Mutating a nanobody against the RCK domain of TrkA

The starting design was a 119-residue nanobody modelled against a largely helical face of the N-terminal RCK domain of TrkA, a Trk system potassium uptake protein from Halomonas elongata. Every structure and every verdict on binding here came from prediction, not measurement.

Target sequence: FRRVVIVGGGNIGERLAEHLEHSHQVKIVEHNLERCTQLSERLDRTVVLHGSATSKRLLEEENIEDCDIFCALTNDDEVNIMSSMLAKRMGAKKVLTLINNAAYVDLVQGGEIDIAI

Starting nanobody: EVQLVESGGGLVQPGGSLRLSCAASGFTFDLHWMSWVRQAPGKGLEWVATIDSDGSDKDYVDSVKGRFTISRDNAKKSLYLQMNSLRAEDTAVYYCARVLGLINLILYRGQGTLVTVSS

Predicted complex (target, then binder):
Amino acid sequence: FRRVVIVGGGNIGERLAEHLEHSHQVKIVEHNLERCTQLSERLDRTVVLHGSATSKRLLEEENIEDCDIFCALTNDDEVNIMSSMLAKRMGAKKVLTLINNAAYVDLVQGGEIDIAI
Amino acid sequence: EVQLVESGGGLVQPGGSLRLSCAASGFTFDLHWMSWVRQAPGKGLEWVATIDSDGSDKDYVDSVKGRFTISRDNAKKSLYLQMNSLRAEDTAVYYCARVLGLINLILYRGQGTLVTVSS
């Protein structure tokens, strides 16, 4: 597994990128432009992408079908679920989704995504 | 809190046009897929159209294809439905909805706006 895409540039996403960026090809998708700038200054080899991970166009442009691991780690369970479902349909090999509200697990159980964390 | 406020409904003759609007607040609008759904008198909810977070992908129920156009303006946090060539069977209360679009799960909806198509 060499290609990792992380959705969300918060504390979890940044820490994961710090751990992986010297052994993997890491990209972070972050919605907030100011946070993107901070991440670019703090991270060494991670590619920081400004955009929406729930945009089909953005995910297609980033060749998600070649992605080995897709990690949805934002504070927004709906964004995490939607981006994960898109990535899996586009051919990402493994999709990990943070879900904080257990009610969403029940609503999406039996769906197309692997729930983690 | 999440708020969705629909407007633009009214009485219109067959063949006419209306443009529905939905003002969204209380969430990051440009990260969420949005839908229009409708409910005819005495019927269940019917999905009408869905648009992705940046408007790059749109889908419609077959009965409105070519007549209705869903759109959004993320700067104004607004969702729209342009309805042309209206028919009597389009009579319904139209709801703006925040959805999990790939499974058409409605997470929030507004109070709706009534569209009546009648001679």
């Amino acid at each position: 597994f060499r290609r990792v895409v992380i959705v969300g540039g918060g504390n979890i996403g940044e820490r994961l990128a710090e751990h992986l960026e010297h052994s993997h090809q890491v990209k972070i998708v972050e919605h907030n432009l100011e946070r993107c700038t901070q991440l670019s200054e703090r991270l060494d080899r991670t590619v920081v992408l400004h955009g929406s991970a729930t945009s089909k166009r953005l995910l297609e442009e980033e060749n998600i079908e070649d992605c080995d691991i897709f990690c949805a780690l934002t504070n927004d369970d709906e964004v995490n679920i939607m981006s994960s479902m898109l990535a899996k349909r586009m051919g990402a090999k493994k999709v990990l989704t943070l879900i904080n509200n257990a009610a969403y697990v029940d609503l999406v159980q039996g769906g197309e995504i692997d729930i983690a964390i | 809190e999440v708020q969705l406020v629909e407007s633009g409904g009214g009485l219109v003759q067959p063949g006419g046009s209306l443009r529905l609007s939905c003002a969204a607040s209380g969430f990051t609008f440009d990260l969420h897929w949005m839908s229009w759904v409708r409910q005819a008198p005495g019927k269940g909810l019917e999905w009408v159209a869905t648009i992705d977070s940046d408007g790059s992908d749109k889908d419609y129920v077959d009965s409105v294809k070519g007549r209705f156009t869903i759109s959004r303006d993320n700067a104004k946090k607004s969702l729209y439905l342009q309805m042309n060539s209206l028919r009597a069977e389009d009579t319904a209360v139209y709801y703006c909805a925040r959805v999990l679009g790939l499974i058409n799960l409605i997470l929030y909806r507004g109070q709706g706006t009534l569209v009546t198509v009648s001679s």

Residues are numbered sequentially along each chain, not by an antibody scheme. All three of the binder's complementarity-determining loops met the target. In CDR1, H32 hydrogen-bonded to the target's acidic D76 and E78, while W33 reached from the backbone of target T54 to the nonpolar M82 and L86. CDR2 lay along target residues S52 to R57, forming hydrogen bonds and salt bridges. CDR3 paired R98 with target E78 and set leucines against target M82, M85, L86 and L107. Each variant was compared with its parent, the best design up to that point.

1. The mutation W33E replaced a CDR1 tryptophan that hydrogen-bonded to the backbone of target T54 and rested against K56, M82 and L86. It was predicted to be damaging. The variant could not be placed on the target with confidence, probably because glutamate offers neither the indole's hydrogen-bond donor nor its broad nonpolar face.

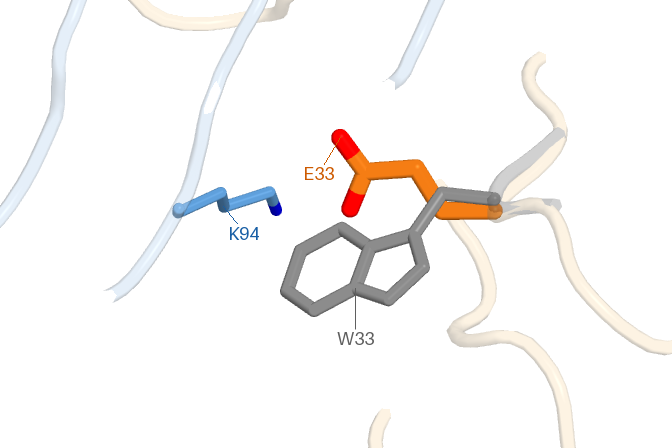
W33E near target K94, with the old binder laid onto the new pose; old side chains are gray, new ones orange and target residues blue. Dashes in these pictures mark polar contacts in a single prediction; some don't hold up in repeat predictions, and the text doesn't count them.

2. H32K/D54Q changed the CDR1 histidine bonded to target D76 and E78, and a CDR2 aspartate that hydrogen-bonded to target S55 and paired with R57. The combination was predicted to be slightly advantageous and became the parent. K32 formed salt bridges with target D76 and E78, whereas Q54 merely lay against target S52 and S55; binder L100 also lost touch with E78. Better charge pairing at 32 may have outweighed the bonds surrendered at 54, though this variant did not separate the effects.

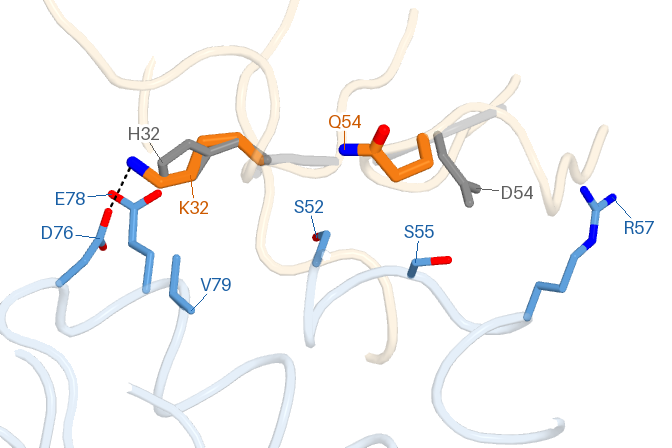
H32K/D54Q with target S52, S55, R57, D76, E78 and V79.

3. In W33S/L102E, the tryptophan spanning target T54, M82 and L86 was exchanged along with a CDR3 leucine that touched target M85, L86 and R89. The prediction was that this would be severely damaging, and no reliable binding arrangement emerged. A small polar residue and a charged one presumably covered the nonpolar helix surface poorly, although their shares of the loss were unknown.

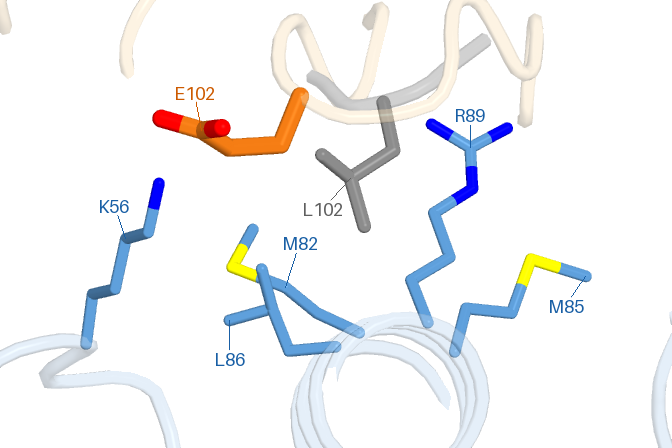
L102E with target K56, M82, M85, L86 and R89.

4. D52F put phenylalanine in place of a CDR2 aspartate that hydrogen-bonded to the backbone of target K56. This single mutation was predicted to be highly damaging, leaving the complex ill-defined. Phenylalanine cannot accept that hydrogen bond, and its ring may have been too large for so close an approach to the target's main chain.

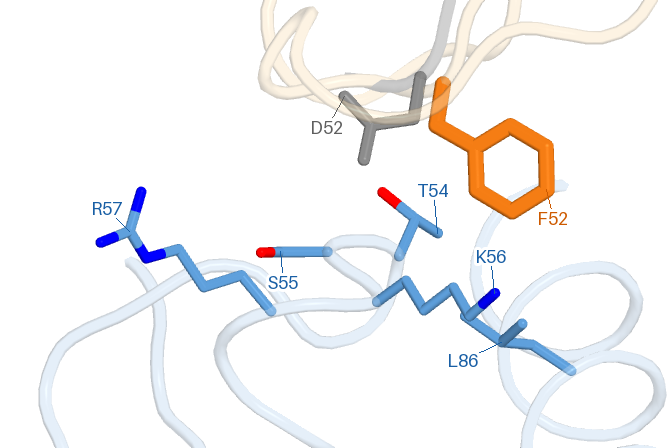
D52F with target T54, S55, K56, R57 and L86.

5. L31T/L100W altered two leucines. L31 in CDR1 touched target H31, S52 and V79 and bonded through its backbone to T54, while L100 in CDR3 sat on target I81 and M82. Together the mutations were predicted to be strongly damaging. No trustworthy contacts could be read from the model; crowding by tryptophan was plausible, but threonine could also have contributed.

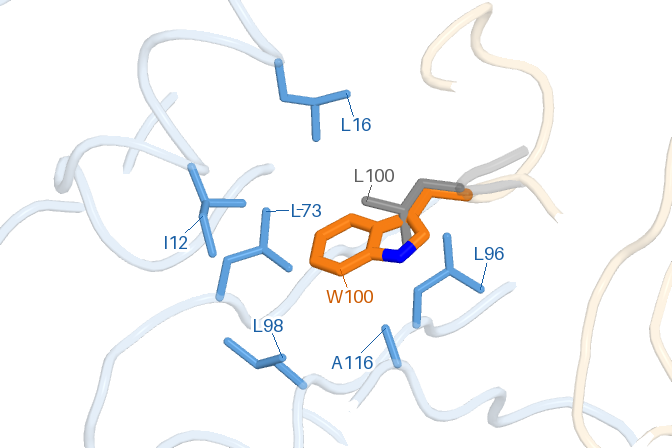
L100W, with the old binder laid onto the new pose, and target I12, L16, L73, L96, L98 and A116.

6. L31G/R98Y removed the same CDR1 side chain and replaced the CDR3 arginine that formed a salt bridge with target E78. This too was predicted to be severely damaging, and the binder's position became uncertain. The lost positive charge, a loop loosened by glycine, or both might have been responsible.

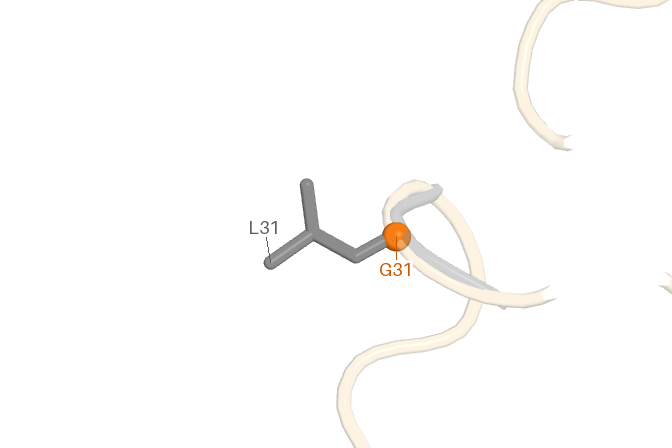
L31G, with the old binder laid onto the new pose and no target residue near enough to draw.

7. L102W enlarged the CDR3 leucine that lay on target M85, L86 and R89 and made a backbone hydrogen bond to R89. The larger residue was predicted to be damaging, with no dependable model of the complex. Since tryptophan is also hydrophobic, the result suggested that size and shape mattered here.

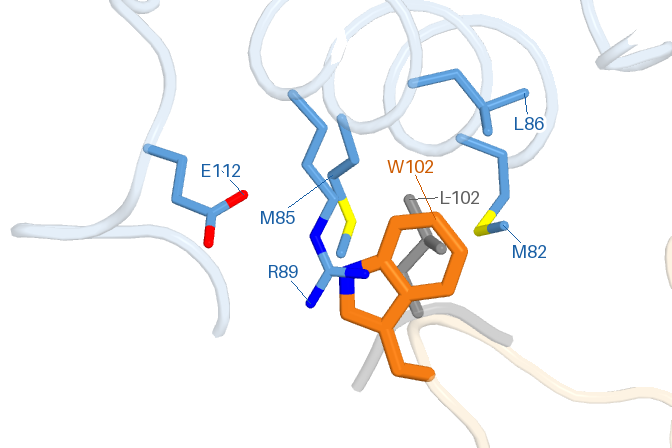
L102W with target M82, M85, L86, R89 and E112.

8. K32Y exchanged the lysine that bridged to target D76 and E78 for tyrosine. Prediction marked the change as damaging and gave no settled placement. A neutral aromatic ring was probably a poor substitute for a flexible cation beside these carboxylates.

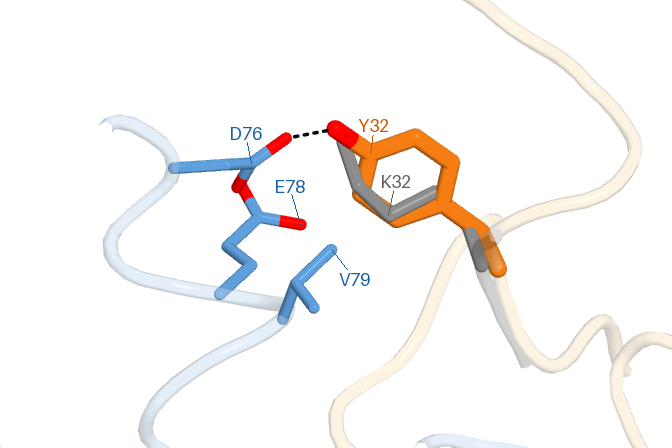
K32Y with target D76, E78 and V79.

9. L31S put serine in place of the leucine touching target H31, S52 and V79. It was predicted to be tolerated, with essentially no change, so the parent was retained. S31 kept the backbone hydrogen bond to target T54, but the side-chain packing disappeared, as did the salt bridge from binder K32 to target E78. The leucine side chain thus seemed dispensable. This cast suspicion on the partner mutations in variants 5 and 6, although threonine and glycine need not behave like serine.

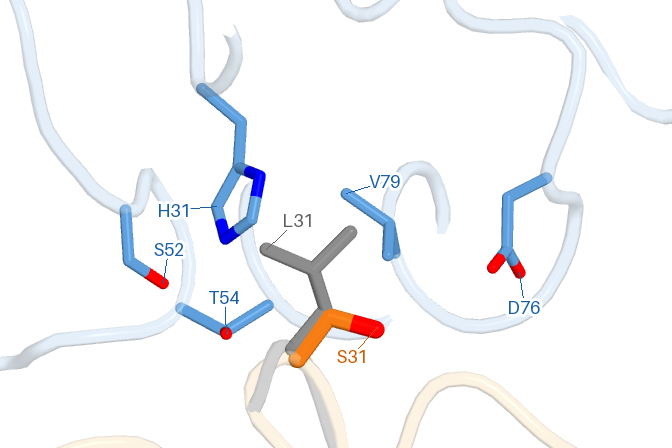
L31S with target H31, S52, T54, D76 and V79.

10. K32Y/S56D again replaced the lysine facing target D76 and E78, this time along with a CDR2 serine that leaned on target R57. The pair was predicted to be damaging, and its contacts could not be assigned reliably. The outcome resembled that of K32Y alone, so the aspartate apparently offered no rescue.

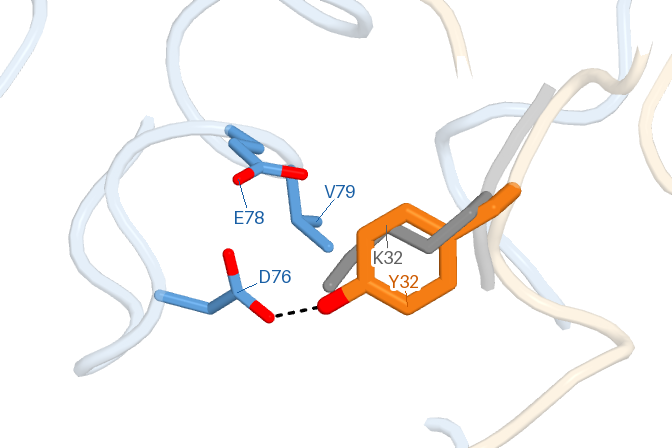
K32Y in the double mutant, with target D76, E78 and V79.

11. W33F substituted a smaller aromatic ring for the tryptophan bonded to the backbone of target T54 and resting on M82 and L86. It was predicted to be very damaging, and no convincing complex was obtained. Phenylalanine lacks the indole NH and covers less surface. Taken with W33E, this suggested that the site depended on tryptophan's combination of donor and large ring.

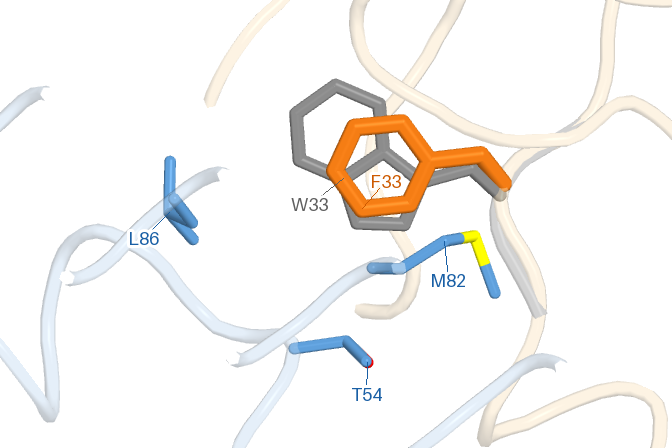
W33F with target T54, M82 and L86.

12. S56D, now alone, changed the serine beside target R57. The mutation was predicted to be tolerated but neutral, and was not carried forward. D56 stayed against R57 and gained a salt bridge to it, and binder D30 settled against target H31. However, binder D52 and S53 lost their hydrogen bonds to the backbone of target K56 and S55, respectively, and binder Q54 left target S52. The gains and losses appeared to cancel.

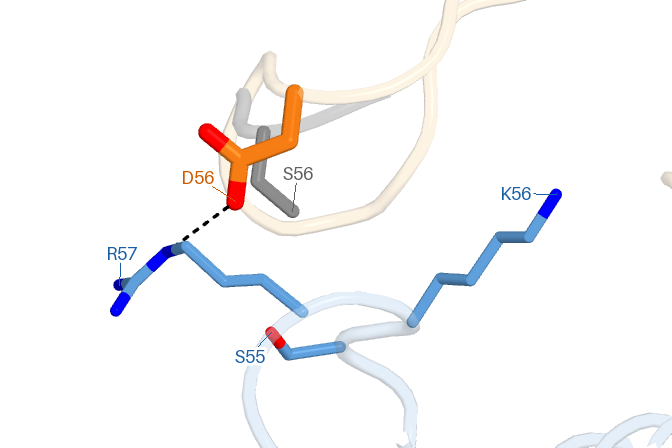
S56D with target S55, K56 and R57.

13. S53T/I103L modified a CDR2 serine that hydrogen-bonded to target S52, T54 and the backbone of T54 and S55, together with a CDR3 isoleucine touching target M85. These mutations were predicted to be highly damaging and left the binding geometry unresolved. Threonine's extra methyl group may have disturbed the closely fitted polar network, but an effect of I103L could not be excluded.

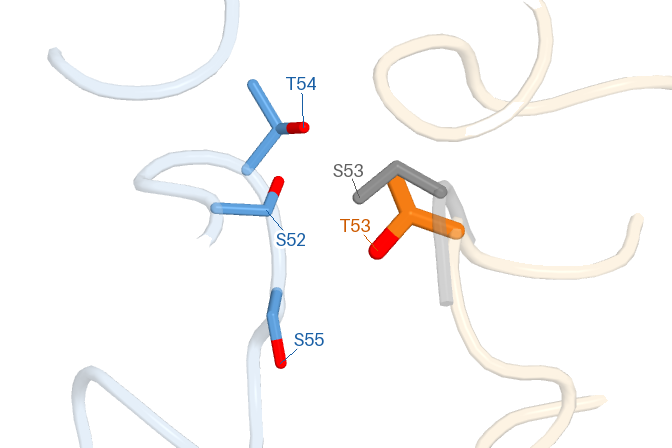
S53T with target S52, T54 and S55.

14. L100V/L102V shortened the CDR3 leucines that between them covered target I81, M82, M85, L86 and R89. A severely damaging effect was predicted, without a credible placement. Valine is shorter and branches nearer the backbone, so one or both replacements may have failed to reach the helix.

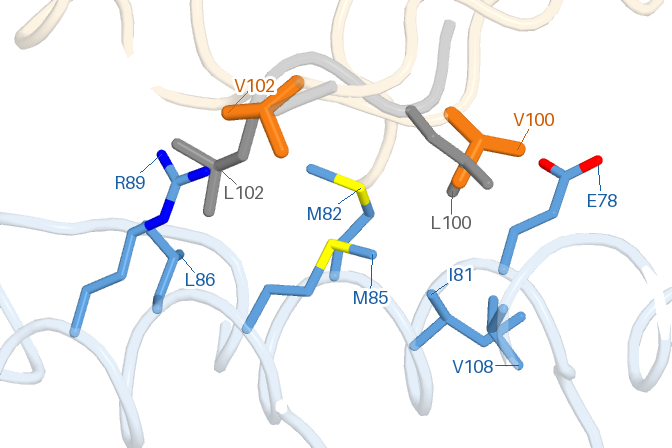
L100V/L102V with target E78, I81, M82, M85, L86, R89 and V108.

15. K32H returned the lysine paired with target D76 and E78 to the original histidine, leaving Q54 in place. The reversion was predicted to be strongly damaging, and the interface could no longer be modelled with confidence. Histidine is mostly uncharged at neutral pH and probably complemented the acids less well. Because only D54Q now distinguished this variant from the start, the result implied that lysine had supplied the gain in variant 2.

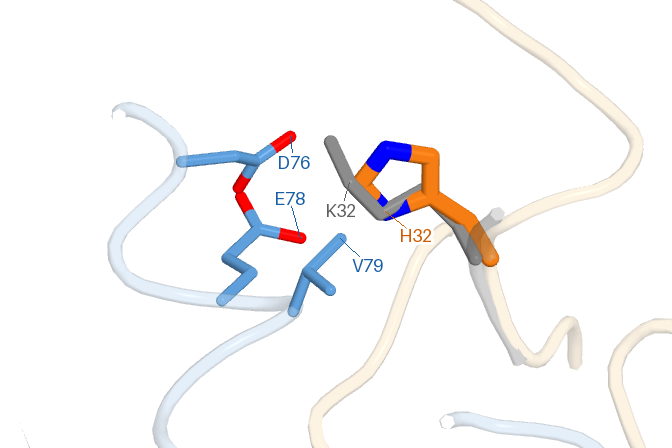
K32H with target D76, E78 and V79.

16. L100Y introduced tyrosine where leucine had rested on target I81 and M82. It was predicted to be very damaging, with no well-supported arrangement of the two proteins. Variants carrying tryptophan or valine here had also fared badly, albeit with other mutations present, which was consistent with a space fitted to leucine.

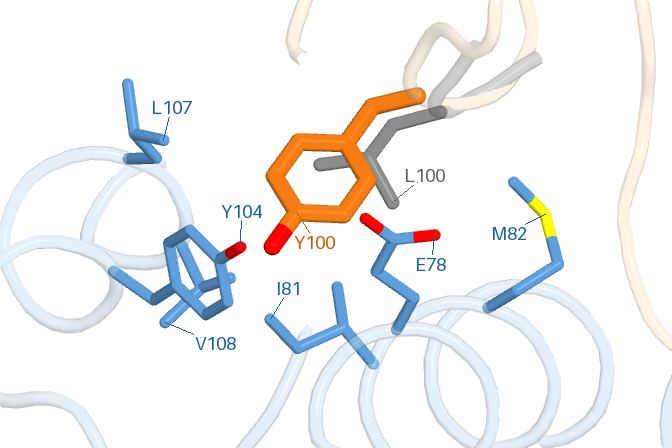
L100Y with target E78, I81, M82, Y104, L107 and V108.

17. L105V trimmed a CDR3 leucine that touched the target's L107. Predicted to be advantageous, it joined H32K/D54Q in the new parent. V105 touched the same target residue, so the contacts did not explain the improvement. A more compact, less flexible side chain may simply have suited the loop.

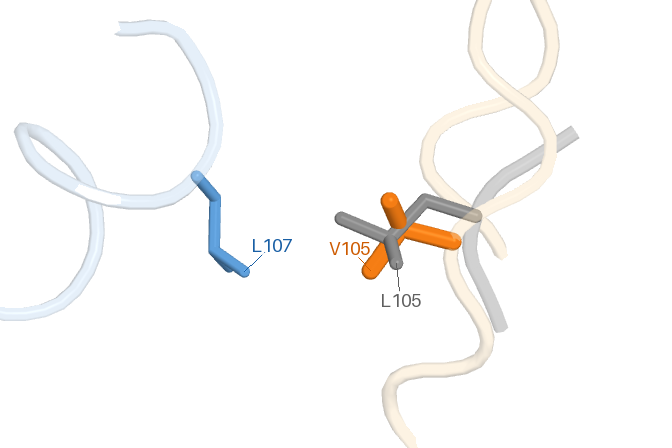
L105V with target L107.

18. D30H/Y108H changed two peripheral residues: D30 in CDR1 grazed target H31 and S52, and Y108 in CDR3 only just reached target E78. The double mutation was predicted to be damaging and was dropped. H30 remained in faint contact with target H31, H108 made no consistent contact, and binder R98 gained packing against target E78. These small shifts gave no clear reason for the loss.

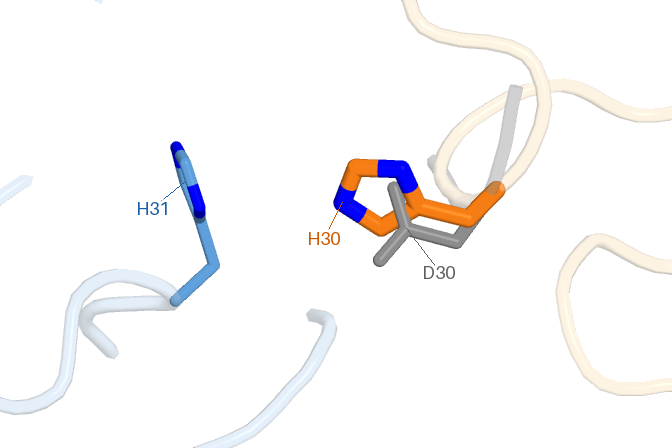
D30H with target H31.

19. K32R substituted arginine for the lysine that formed salt bridges with target D76 and E78 and, in this parent, also lay against E78. The exchange was predicted to be advantageous and was kept. R32 bridged to the same acids, so no new partner accounted for the gain. Its broad guanidinium group may have engaged the neighbouring carboxylates with better geometry.

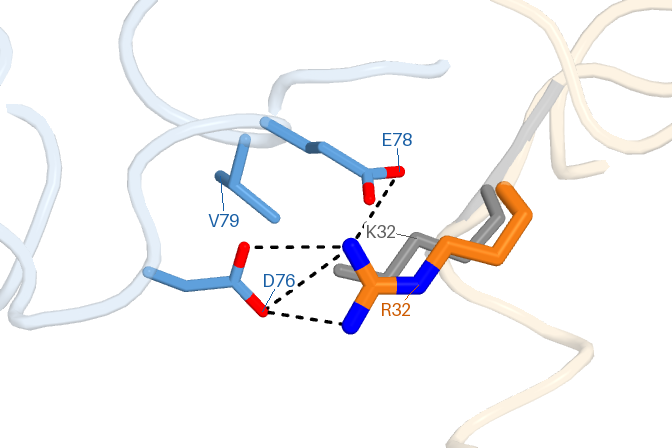
K32R with target D76, E78 and V79.

Variant 19 was the best design overall and differed from the start by H32R/D54Q/L105V. Its predicted binding was far better than that of the starting nanobody, although confidence in the modelled interface was only moderate.

Final nanobody: EVQLVESGGGLVQPGGSLRLSCAASGFTFDLRWMSWVRQAPGKGLEWVATIDSQGSDKDYVDSVKGRFTISRDNAKKSLYLQMNSLRAEDTAVYYCARVLGLINVILYRGQGTLVTVSS

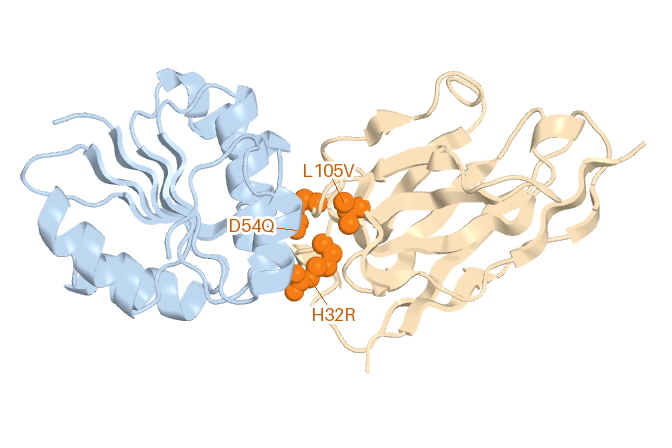
The whole final complex, with the target in pale blue, the binder in pale orange and the side chains changed by H32R/D54Q/L105V as orange spheres.

The predictions favored a binder that matched three neighbouring regions of the target. The acidic patch at D76 and E78 called for a positive side chain at binder position 32, with arginine preferred to lysine, and histidine or tyrosine to be avoided. Binder R98 also paired with this patch, though it was never changed alone.

The nonpolar helix surface from target I81 to L86 was best served by binder W33, L100 and L102, with the tryptophan also bonding to the backbone of target T54. Hydrophobicity alone was not enough: phenylalanine at 33, larger aromatics at 100 or 102, and valines at both were all disfavored. At binder position 105, facing target L107, valine was preferred to leucine.

Along target S52 to R57, the favored designs kept small polar residues, binder D52 and S53, hydrogen-bonded to the target backbone, and binder D57 paired with target K56. A bulky ring at binder position 52 was strongly disfavored. Binder positions 31 and 56 accepted serine and aspartate, respectively, without benefit. Overall, the predictions favored preserving the tryptophan, the central leucines and the backbone hydrogen bonds while presenting arginine to the acidic patch.